# Fitting an antibody to the helices and loops of DivK

An aspartate sits among leucine, isoleucine and methionine side chains on one helix of DivK, placing a negative charge in otherwise oily surroundings. DivK, a bacterial response regulator involved in polar differentiation, is our target, and the binder is an antibody Fv. All structures and binding changes here come from computation, and none has been checked by experiment.

Target sequence: MSKKVLVVEDDPRSLKLVRDLVEALGYQALEAMNGLDGVIMAEEQHPDLIFMDIQMPVMDGLEAIKRIRALPSNNSIPIIVLTAYSLPTEESEIRASGCNDLMTKPIDTRRLVALLHEYLGAA

Starting antibody: VH: QVQLVQSGAEVKKPGSSVKVSCKASGGSFSRRGIGWVRQAPGQGLEWMGVIYLRVDYIDYPQRFQGRVTITADESTATAYMELRSLRSDDTAVYYCARPSEEYYLYGVLAYWGQGTLVTVSS VL: DIQMTQSPSSLSASVGDRVTITCRASDMIFNSLNWYQHKPGEAPKLLIYSDDKLQTGVPSRFSGSGSGTDFTLTINNLQPEDFATYYCQQRFSATPSFGGGTKVEIK

Structure prediction before any mutation:
Amino acid sequence: MSKKVLVVEDDPRSLKLVRDLVEALGYQALEAMNGLDGVIMAEEQHPDLIFMDIQMPVMDGLEAIKRIRALPSNNSIPIIVLTAYSLPTEESEIRASGCNDLMTKPIDTRRLVALLHEYLGAA
Amino acid sequence: QVQLVQSGAEVKKPGSSVKVSCKASGGSFSRRGIGWVRQAPGQGLEWMGVIYLRVDYIDYPQRFQGRVTITADESTATAYMELRSLRSDDTAVYYCARPSEEYYLYGVLAYWGQGTLVTVSS
Amino acid sequence: DIQMTQSPSSLSASVGDRVTITCRASDMIFNSLNWYQHKPGEAPKLLIYSDDKLQTGVPSRFSGSGSGTDFTLTINNLQPEDFATYYCQQRFSATPSFGGGTKVEIK
């Protein structure tokens, strides 16, 4: 079975970009467009890795990460944050959230592929 | 088949509180949230909040903060909505509702209770 | 807050007609627009979710279209049981909100 990658992103164009790359590499893509839908899918679908945007409606990515880490199971899934900003205070807060790594927008496709290989290996 | 059965109609005085129950059957109680929606006479539908037990999520619109409490008891598969400090403009039909398990979509209300009329009058 | 504006507020149509109801969001929303039917004395019924997806058990004469800020519910081959008030609803923000409703009256 191919590994599952959950992409949590409220912008349809960014979501399509990451999904298409995930699928091109042979992984199964799961999609959510806000943090709450993302937490629900993480709990029920057990993805092998999560890409998590920060600025989203309903529930932002920092809150989503906290709730995923508080689940009774699946609380150690690798989470890679996607962020529009890299200000020192924002980056410090993101790293304290319990994520494993972060990547700034606009998305660098070479970096994204490298992260997928690092955390998941071959599909 | 999912069914949501609500408690019966109530008549209340201003300043009191009301607690409406919503008993679920025919599906997993905790897999999706239970939302609450009301409709005052001659008005449209108004979101009141949600409880989502499995992910420990409760949220209320700011206009209801401090007046509404939504709870649930998984052992009886029952959700409750309590509205306090009742005013005459709280007269409405109150519905519980939840999403289908076919999708992971907050706020999409596929199954509805029959409604509970709450009348607030002196 | 995202405000939903429906038009028209009411309309009259004959059995067999095609009717359209529009809904406009005050801000861009994505895959987050739902349509409900509400008849007097009954609970609301979900028709369309995520802009254009038909809920299980809903007749195919109902369809949703649009994106961004402008959305349309279309009822083809209007039937006597389609007399109702129709509401759009967004779930994009933390507080889902409903349009003001469109009452469809059968001539």
């Amino acid at each position: 079975m191919s590994k599952k990658v959950l992409v949590v992103e409220d912008d349809p164009r960014s979501l399509k970009l990451v999904r298409d790359l995930v699928e091109a590499l042979g992984y199964q893509a799961l999609e959510a467009m806000n943090g709450l839908d993302g937490v629900i899918m993480a709990e029920e679908q057990h993805p092998d890795l999560i890409f998590m945007d920060i600025q989203m409606p309903v529930m932002d990515g920092l809150e989503a990460i906290k709730r995923i880490r508080a689940l009774p199971s699946n609380n150690s899934i690798p989470i890679i944050v996607l962020t529009a900003y890299s200000l020192p205070t924002e980056e410090s807060e993101i790293r304290a959230s319990g994520c494993n790594d972060l990547m700034t927008k606009p998305i660098d496709t070479r970096r994204l592929v490298a992260l997928l290989h690092e955390y998941l290996g071959a599909a | 088949q999912v069914q949501l059965v609500q408690s019966g109609a109530e008549v209340k005085k201003p300043g009191s509180s009301v607690k409406v129950s919503c008993k679920a059957s025919g599906g997993s109680f905790s897999r999706r949230g239970i939302g609450w929606v009301r409709q005052a006479p001659g008005q449209g539908l108004e979101w009141m909040g949600v409880i989502y037990l499995r992910v420990d999520y409760i949220d209320y619109p700011q206009r209801f903060q401090g007046r509404v409490t939504i709870t649930a008891d998984e052992s009886t598969a029952t959700a409750y909505m309590e509205l306090r400090s009742l005013r005459s403009d709280d007269t409405a039909v109150y519905y519980c509702a939840r999403p289908s398990e076919e999708y992971y979509l907050y706020g999409v209300l596929a199954y509805w209770g029959q409604g509970t009329l709450v009348t607030v009058s002196s | 807050d995202i405000q939903m504006t429906q038009s028209p507020s009411s309309l009259s149509a004959s059995v067999g007609d095609r009717v359209t109801i529009t809904c406009r969001a005050s801000d861009m929303i994505f895959n987050s627009l739902n349509w409900y039917q509400h008849k007097p004395g009954e609970a609301p019924k979900l028709l369309i979710y995520s802009d254009d997806k038909l809920q299980t058990g809903v007749p195919s004469r109902f369809s949703g279209s649009g994106s961004g800020t402008d959305f349309t519910l279309t009822i083809n081959n209007l039937q006597p049981e389609d007399f109702a008030t129709y509401y759009c609803q967004q779930r994009f923000s933390a507080t889902p909100s409903f349009g003001g409703g469109t009452k469809v009256e059968i001539k």

That aspartate is D37. Antibody residues carry a VH or VL label, and unlabelled residues belong to DivK. Numbering is sequential along each chain and follows no antibody scheme. Each mutant is compared with the reference, the best design so far.

## The helix around I40

Problem: What happens with VH R to Y at position 31, Y to R at 57 and Y to T at 104, plus VL F to G at 30? VH R31 forms a salt bridge with E44, and VH Y57 rests on L36 and M59. VH Y104 covers I40, M41, E44 and Q45, hydrogen-bonding to Q45, while VL F30 meets P12 and M33.

Solution: Predicted binding is greatly reduced. No reliable pose emerges, perhaps because so much aromatic surface disappears at once.

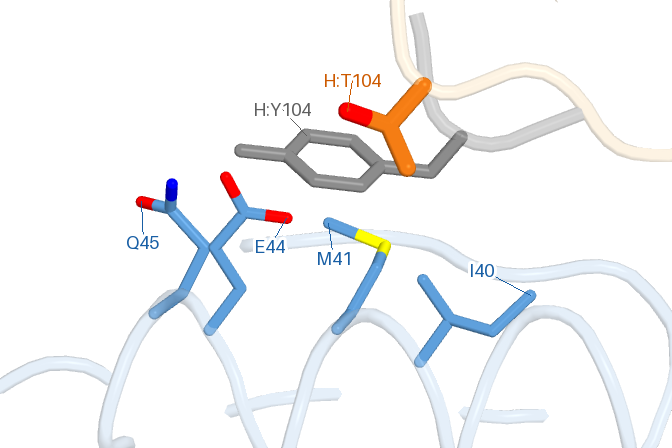
VH Y to T at position 104, laid onto the reference pose near I40, M41, E44 and Q45, with the old side chain gray, the new one orange and target residues blue. Only one of the repeated predictions is pictured each time, with dashes for its possible hydrogen bonds; the discussion ignores those that don't recur across predictions.

Problem: How about VH R to K at position 54 and Y to R at 104? VH R54 pairs with E43, and VH Y104 spans the helix from I40 to Q45.

Solution: This mutant is predicted to bind far worse, and its placement is uncertain. Arginine might suit the nearby E44, but it is probably a poor cover for I40 and M41.

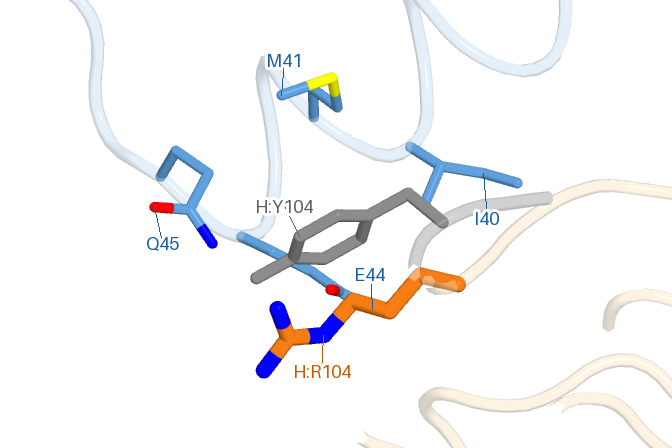
VH Y to R at position 104, with I40, M41, E44 and Q45.

Problem: What follows from VH Y to T at position 57 and Y to I at 104? These tyrosines cover L36 and M59, and the I40 patch, respectively.

Solution: Predicted affinity falls steeply. VH I104 keeps I40, M41 and Q45 but has no hydroxyl for hydrogen bonding. VH T57 touches R67 instead of its old partners. Although VH D59 gains a salt bridge to R67, the VH R31 bridge to E44, the VH R54 bridge to E43 and the VH V55 backbone bond to R67 all vanish, suggesting that the loops have shifted.

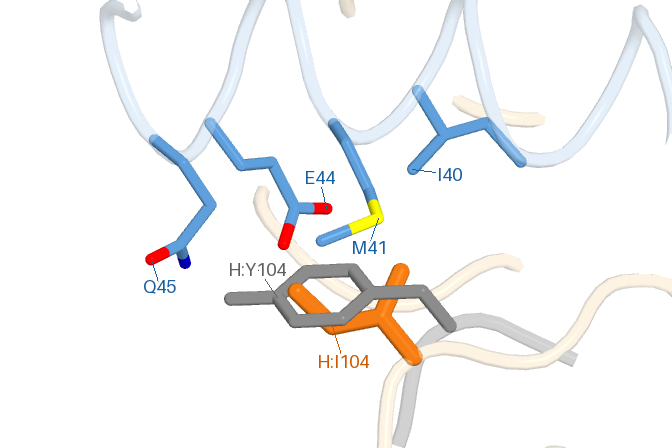
VH Y to I at position 104, with I40, M41, E44 and Q45.

## Around L36 and the acidic edge

Problem: What do VH Y to V at position 57 and L to H at 105 do? VH Y57 lies against L36 and M59, while VH L105 only grazes D37.

Solution: The mutant underperforms badly in silico and yields no trustworthy pose. Valine may be too short to replace the ring, though the histidine could also contribute.

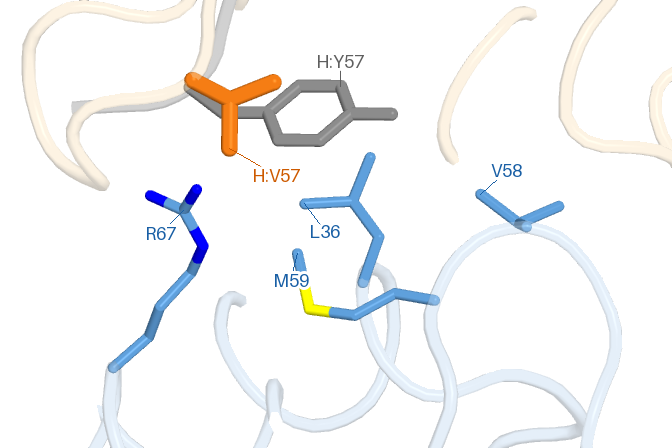
VH Y to V at position 57, with L36, V58, M59 and R67.

Problem: What about VH R to L at position 54 and VL F to H at 92? The arginine forms a salt bridge with E43, and the phenylalanine rests on P57.

Solution: Predicted binding is essentially unchanged. VH L54 leans on E43 and E44, VL H92 keeps P57, and VH R31 adds packing against E44. The lost bridge seems dispensable, as exposed ones often are.

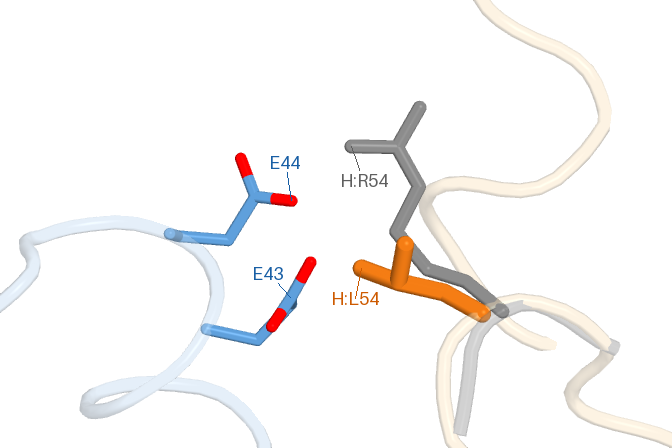
VH R to L at position 54, with E43 and E44.

Problem: How does VH R to V at position 54 fare with VL S to Q at 32? VH R54 pairs with E43, whereas VL S32 has no lasting contact.

Solution: Predicted binding is improved, so both mutations enter the reference. VH V54 makes no stable contact, VL Q32 brushes M33, and VL N31 loses M33. These contacts do not explain the gain. In this reference, VH R31 bridges both E43 and E44, and VH Y104 hydrogen-bonds to E44 as well as Q45.

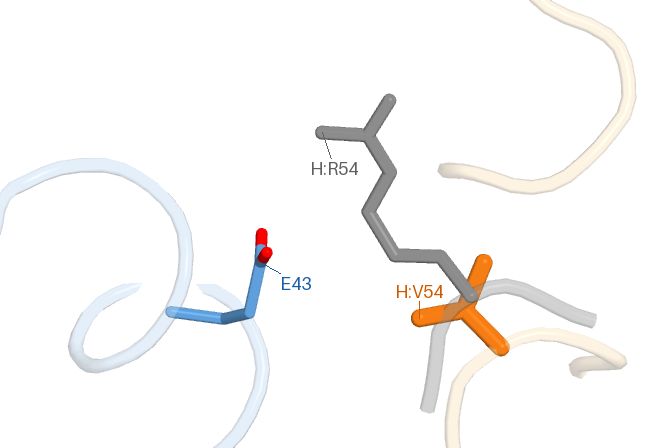
VH R to V at position 54, with E43.

## Under the VH CDR3 loop

Problem: What comes of VH Y to Q at position 104 and VL A to M at 94? The tyrosine packs and hydrogen-bonds along the helix, and the alanine just reaches V58.

Solution: Predicted affinity drops sharply. VL M94 settles against V58, and VH Q104 still meets I40, M41 and E44, but the hydrogen bonds to E44 and Q45 are gone. A flexible amide may replace the ring poorly.

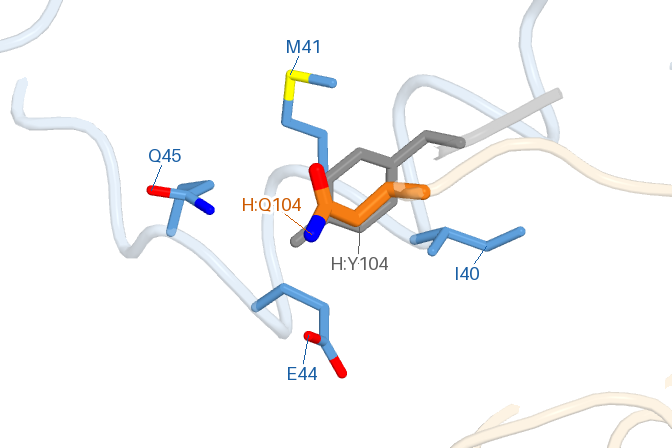
VH Y to Q at position 104, with I40, M41, E44 and Q45.

Problem: What if VL A to M at position 94, beside V58, accompanies VH Y to N at 106? VH Y106 contacts L36 and V58, and its backbone bonds to D37.

Solution: The pair is predicted to bind much worse. VH N106 keeps L36 and the backbone bond and adds a hydrogen bond to D37, but loses V58. VL M94 meets V58, VL F30 gains D10 and D11, and VL F92 gains D10. The missing ring may outweigh these additions, although the methionine, shared with the previous mutant, is also a suspect.

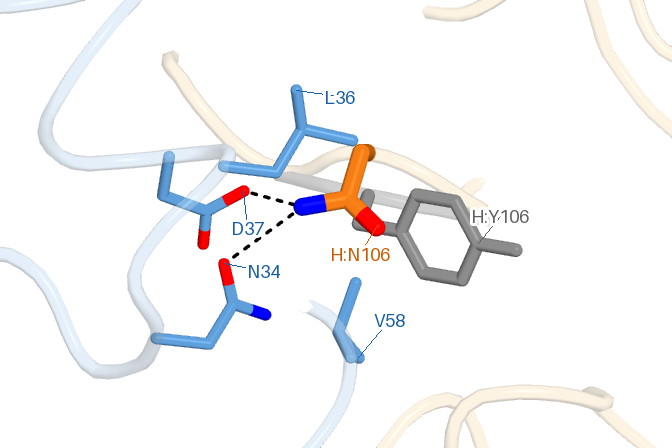
VH Y to N at position 106, with N34, L36, D37 and V58.

Problem: How do VH R to K at position 31, Y to P at 104 and L to R at 105 combine with VL F to W at 92? The old residues contact, respectively, E43 and E44, the I40 patch, D37 (faintly) and P57.

Solution: Predicted binding is reduced. VH R105 meets D37, M41 and the E31 backbone, VL W92 adds D10, and VL A94 closes on V58. However, VH K31 and VH P104 only skim the helix, VH Y52 loses L36, and VH V55 loses I40. Looser helix coverage probably dominates.

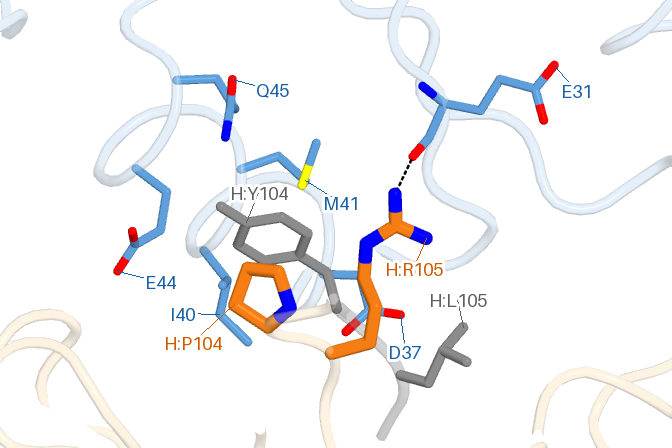
VH Y to P at position 104 and L to R at 105, with E31, D37, I40, M41, E44 and Q45.

Problem: What results from VH Y to D at position 57 and Y to R at 106? Both rings touch L36. VH Y57 also meets M59 and bonds to the V58 backbone, while VH Y106 meets V58 and D37.

Solution: Predicted affinity falls a long way, with no dependable pose. Burying charges against this oily patch is likely to be costly.

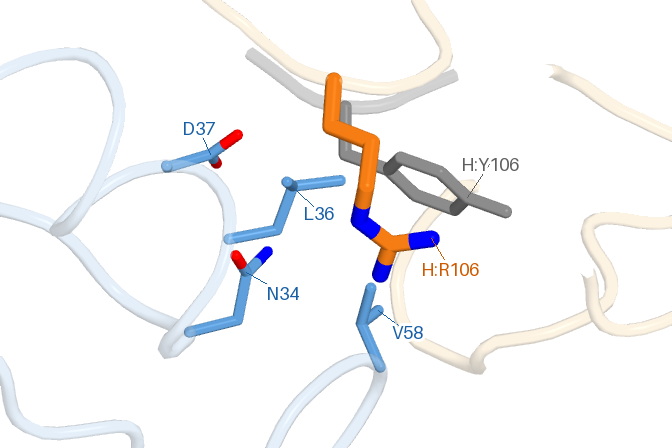
VH Y to R at position 106, laid onto the reference pose near N34, L36, D37 and V58.

Problem: And VH Y to K at position 104 with VL A to W at 94? The tyrosine covers I40, M41 and E44, and the alanine lightly touches V58.

Solution: This mutant heavily underperforms in silico and cannot be placed with confidence. Lysine may cover the helix poorly, tryptophan may crowd V58, or both.

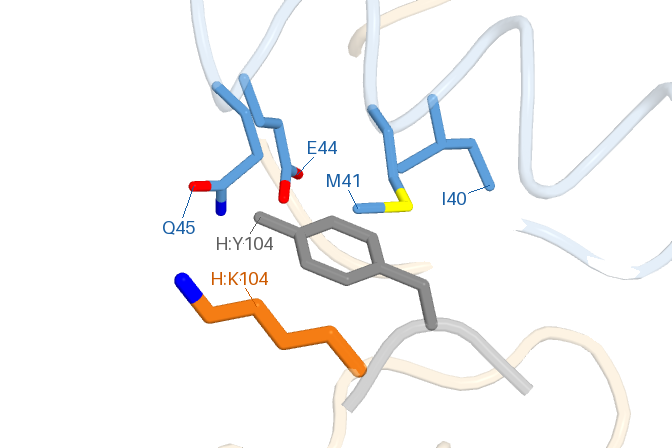
VH Y to K at position 104, with I40, M41, E44 and Q45.

## From the glutamates to the M33 and P57 loops

Problem: What happens with VH R to K at position 31, P to T at 99 and L to S at 105, plus VL Q back to S at 32? VH R31 bridges E43 and E44, and VH P99 makes no regular contact. VH L105 grazes D37, and VL Q32 grazes M33.

Solution: Predicted binding is strongly reduced. VH K31 loses its bridges and only brushes I40 and E44. VH S105 still grazes D37, while VH T99 and VL S32 hold no contact. VH V55 gains L36 and VL N31 regains M33. The lost bridges may matter, as may a loop shape that depends on the proline.

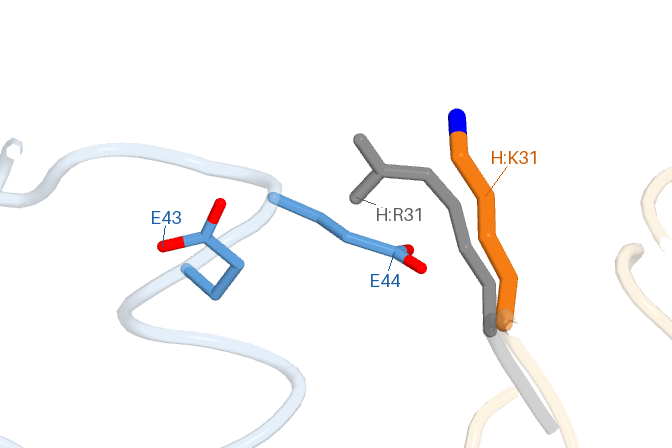
VH R to K at position 31, with E43 and E44.

Problem: How does VH Y to L at position 104 pair with VL F to W at 92? The old rings lie on the I40 patch and P57.

Solution: The mutant is predicted to bind worse. VL W92 adds D10, VL F30 picks up M33, and VL A94 presses on V58. VH L104 preserves the packing on I40, M41 and E44 but cannot hydrogen-bond, a plausible cause.

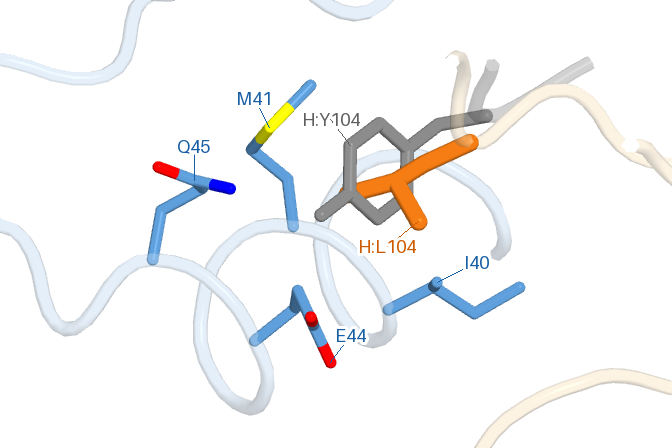
VH Y to L at position 104, with I40, M41, E44 and Q45.

Problem: What about VH Y to N at position 103 and Y to F at 106, with VL F to Y at 30 and F to W at 92? VH Y103 has no settled contact, and VH Y106 meets L36, V58 and D37. VL F30 rests on P12, and VL F92 on P57.

Solution: This mutant outperforms the reference in silico and replaces it, carrying all four mutations forward. VH F106 keeps the tyrosine's contacts, and VH N103 stays clear. VL Y30 adds M33, while VL W92 adds D10 and M33. VH L105 settles onto D37 and M41, and VH R31 bonds to the E43 backbone, though VH Y104 loses its bond to E44. Broader packing may explain the gain, but no single mutation can take credit.

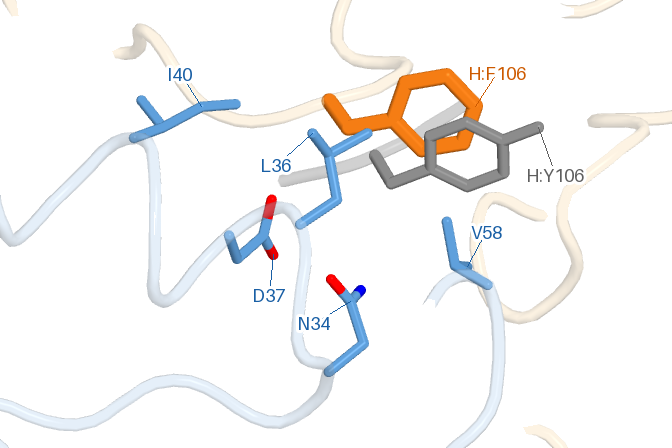
VH Y to F at position 106, with N34, L36, D37, I40 and V58.

Problem: What do VH Y to R at position 52 and VL W to L at 92 bring? The tyrosine touches I40, and the tryptophan spans D10, M33 and P57.

Solution: Predicted affinity falls. VH R52 still meets I40, but VL L92 keeps only P57, and VH R31 loses its bond to the E43 backbone. Leucine probably lacks the reach to link these loops.

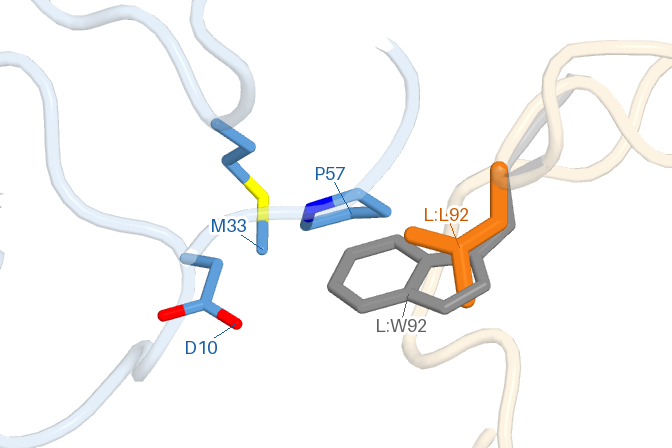
VL W to L at position 92, with D10, M33 and P57.

## The charges at D37 and E44

Problem: How do VH R to K at position 32 and Y to F at 104 fare with VL Y to W at 30 and R to Y at 91? VH R32 bridges E44, and VL R91 bridges D37. VH Y104 packs on the helix and bonds to Q45, while VL Y30 covers P12 and M33.

Solution: The combination underperforms in silico. Both new rings at VH 104 and VL 30 preserve the packing, but VH K32 and VL Y91 lose their partners. The Q45 bond and the VH R31 bond to the E43 backbone also disappear, so lost polar contacts are the likely cause.

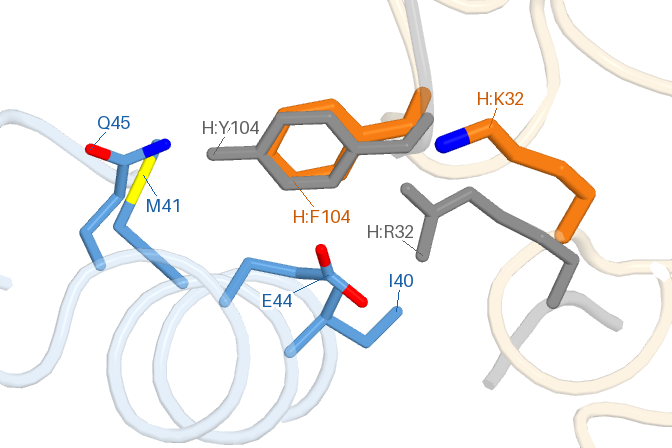
VH Y to F at position 104 and R to K at 32, with I40, M41, E44 and Q45.

Problem: What follows from VH Y to H at position 104 and VL R to N at 91? The tyrosine contacts I40, M41, E44 and Q45, and the arginine pairs with D37.

Solution: Predicted binding is reduced. VH H104 retains only I40, and VL N91 does not engage the target. VH L105 loses D37, and VH R31 loses its E44 bridge and E43 backbone bond. Both replacements may simply be too short.

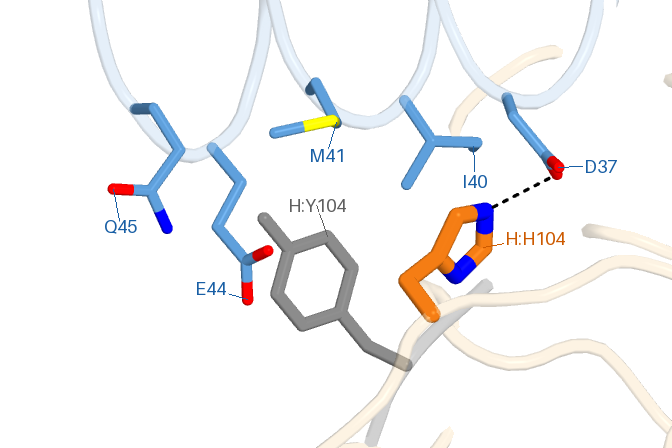
VH Y to H at position 104, with D37, I40, M41, E44 and Q45.

## What DivK asks of a binder

The best design carries VH V54, N103 and F106 with VL Y30, Q32 and W92. It is predicted to bind far better than the start, and its modelled interface is confident.

Final antibody: VH: QVQLVQSGAEVKKPGSSVKVSCKASGGSFSRRGIGWVRQAPGQGLEWMGVIYLVVDYIDYPQRFQGRVTITADESTATAYMELRSLRSDDTAVYYCARPSEENYLFGVLAYWGQGTLVTVSS VL: DIQMTQSPSSLSASVGDRVTITCRASDMIYNQLNWYQHKPGEAPKLLIYSDDKLQTGVPSRFSGSGSGTDFTLTINNLQPEDFATYYCQQRWSATPSFGGGTKVEIK

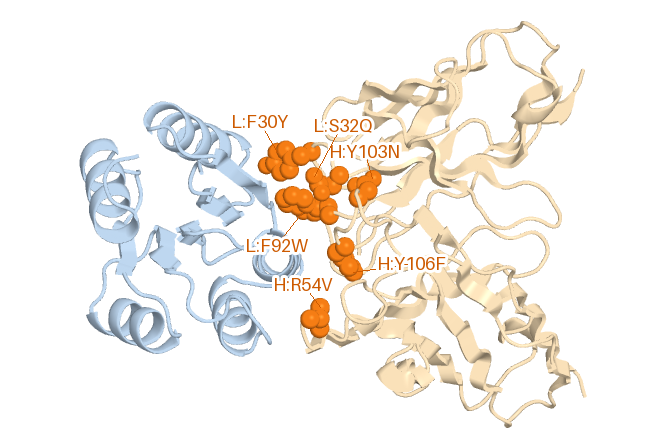
The whole final complex, with DivK pale blue, the antibody pale orange and side chains that differ from the start as orange spheres.

The predictions favor rings over the oily patches: tyrosine at VH 104 for I40, M41 and the Q45 hydrogen bond, tyrosine at VH 57 for L36 and M59, and phenylalanine or tyrosine at VH 106 for L36 and V58. The best design also spreads VL Y30 and VL W92 across the loops around M33.

They favor keeping arginine at VH 31 and 32 for the glutamates, and at VL 91 for D37. VH 54 needs no charge, and its valine rests against E43 and P72 in the final model.

They argue against small or charged replacements for the central rings, lysine in place of the bridging arginines, and bulk at VL 94. Every replacement of VH Y104 comes with weaker predicted binding. Because mutations always arrive in groups, each of these preferences remains an inference.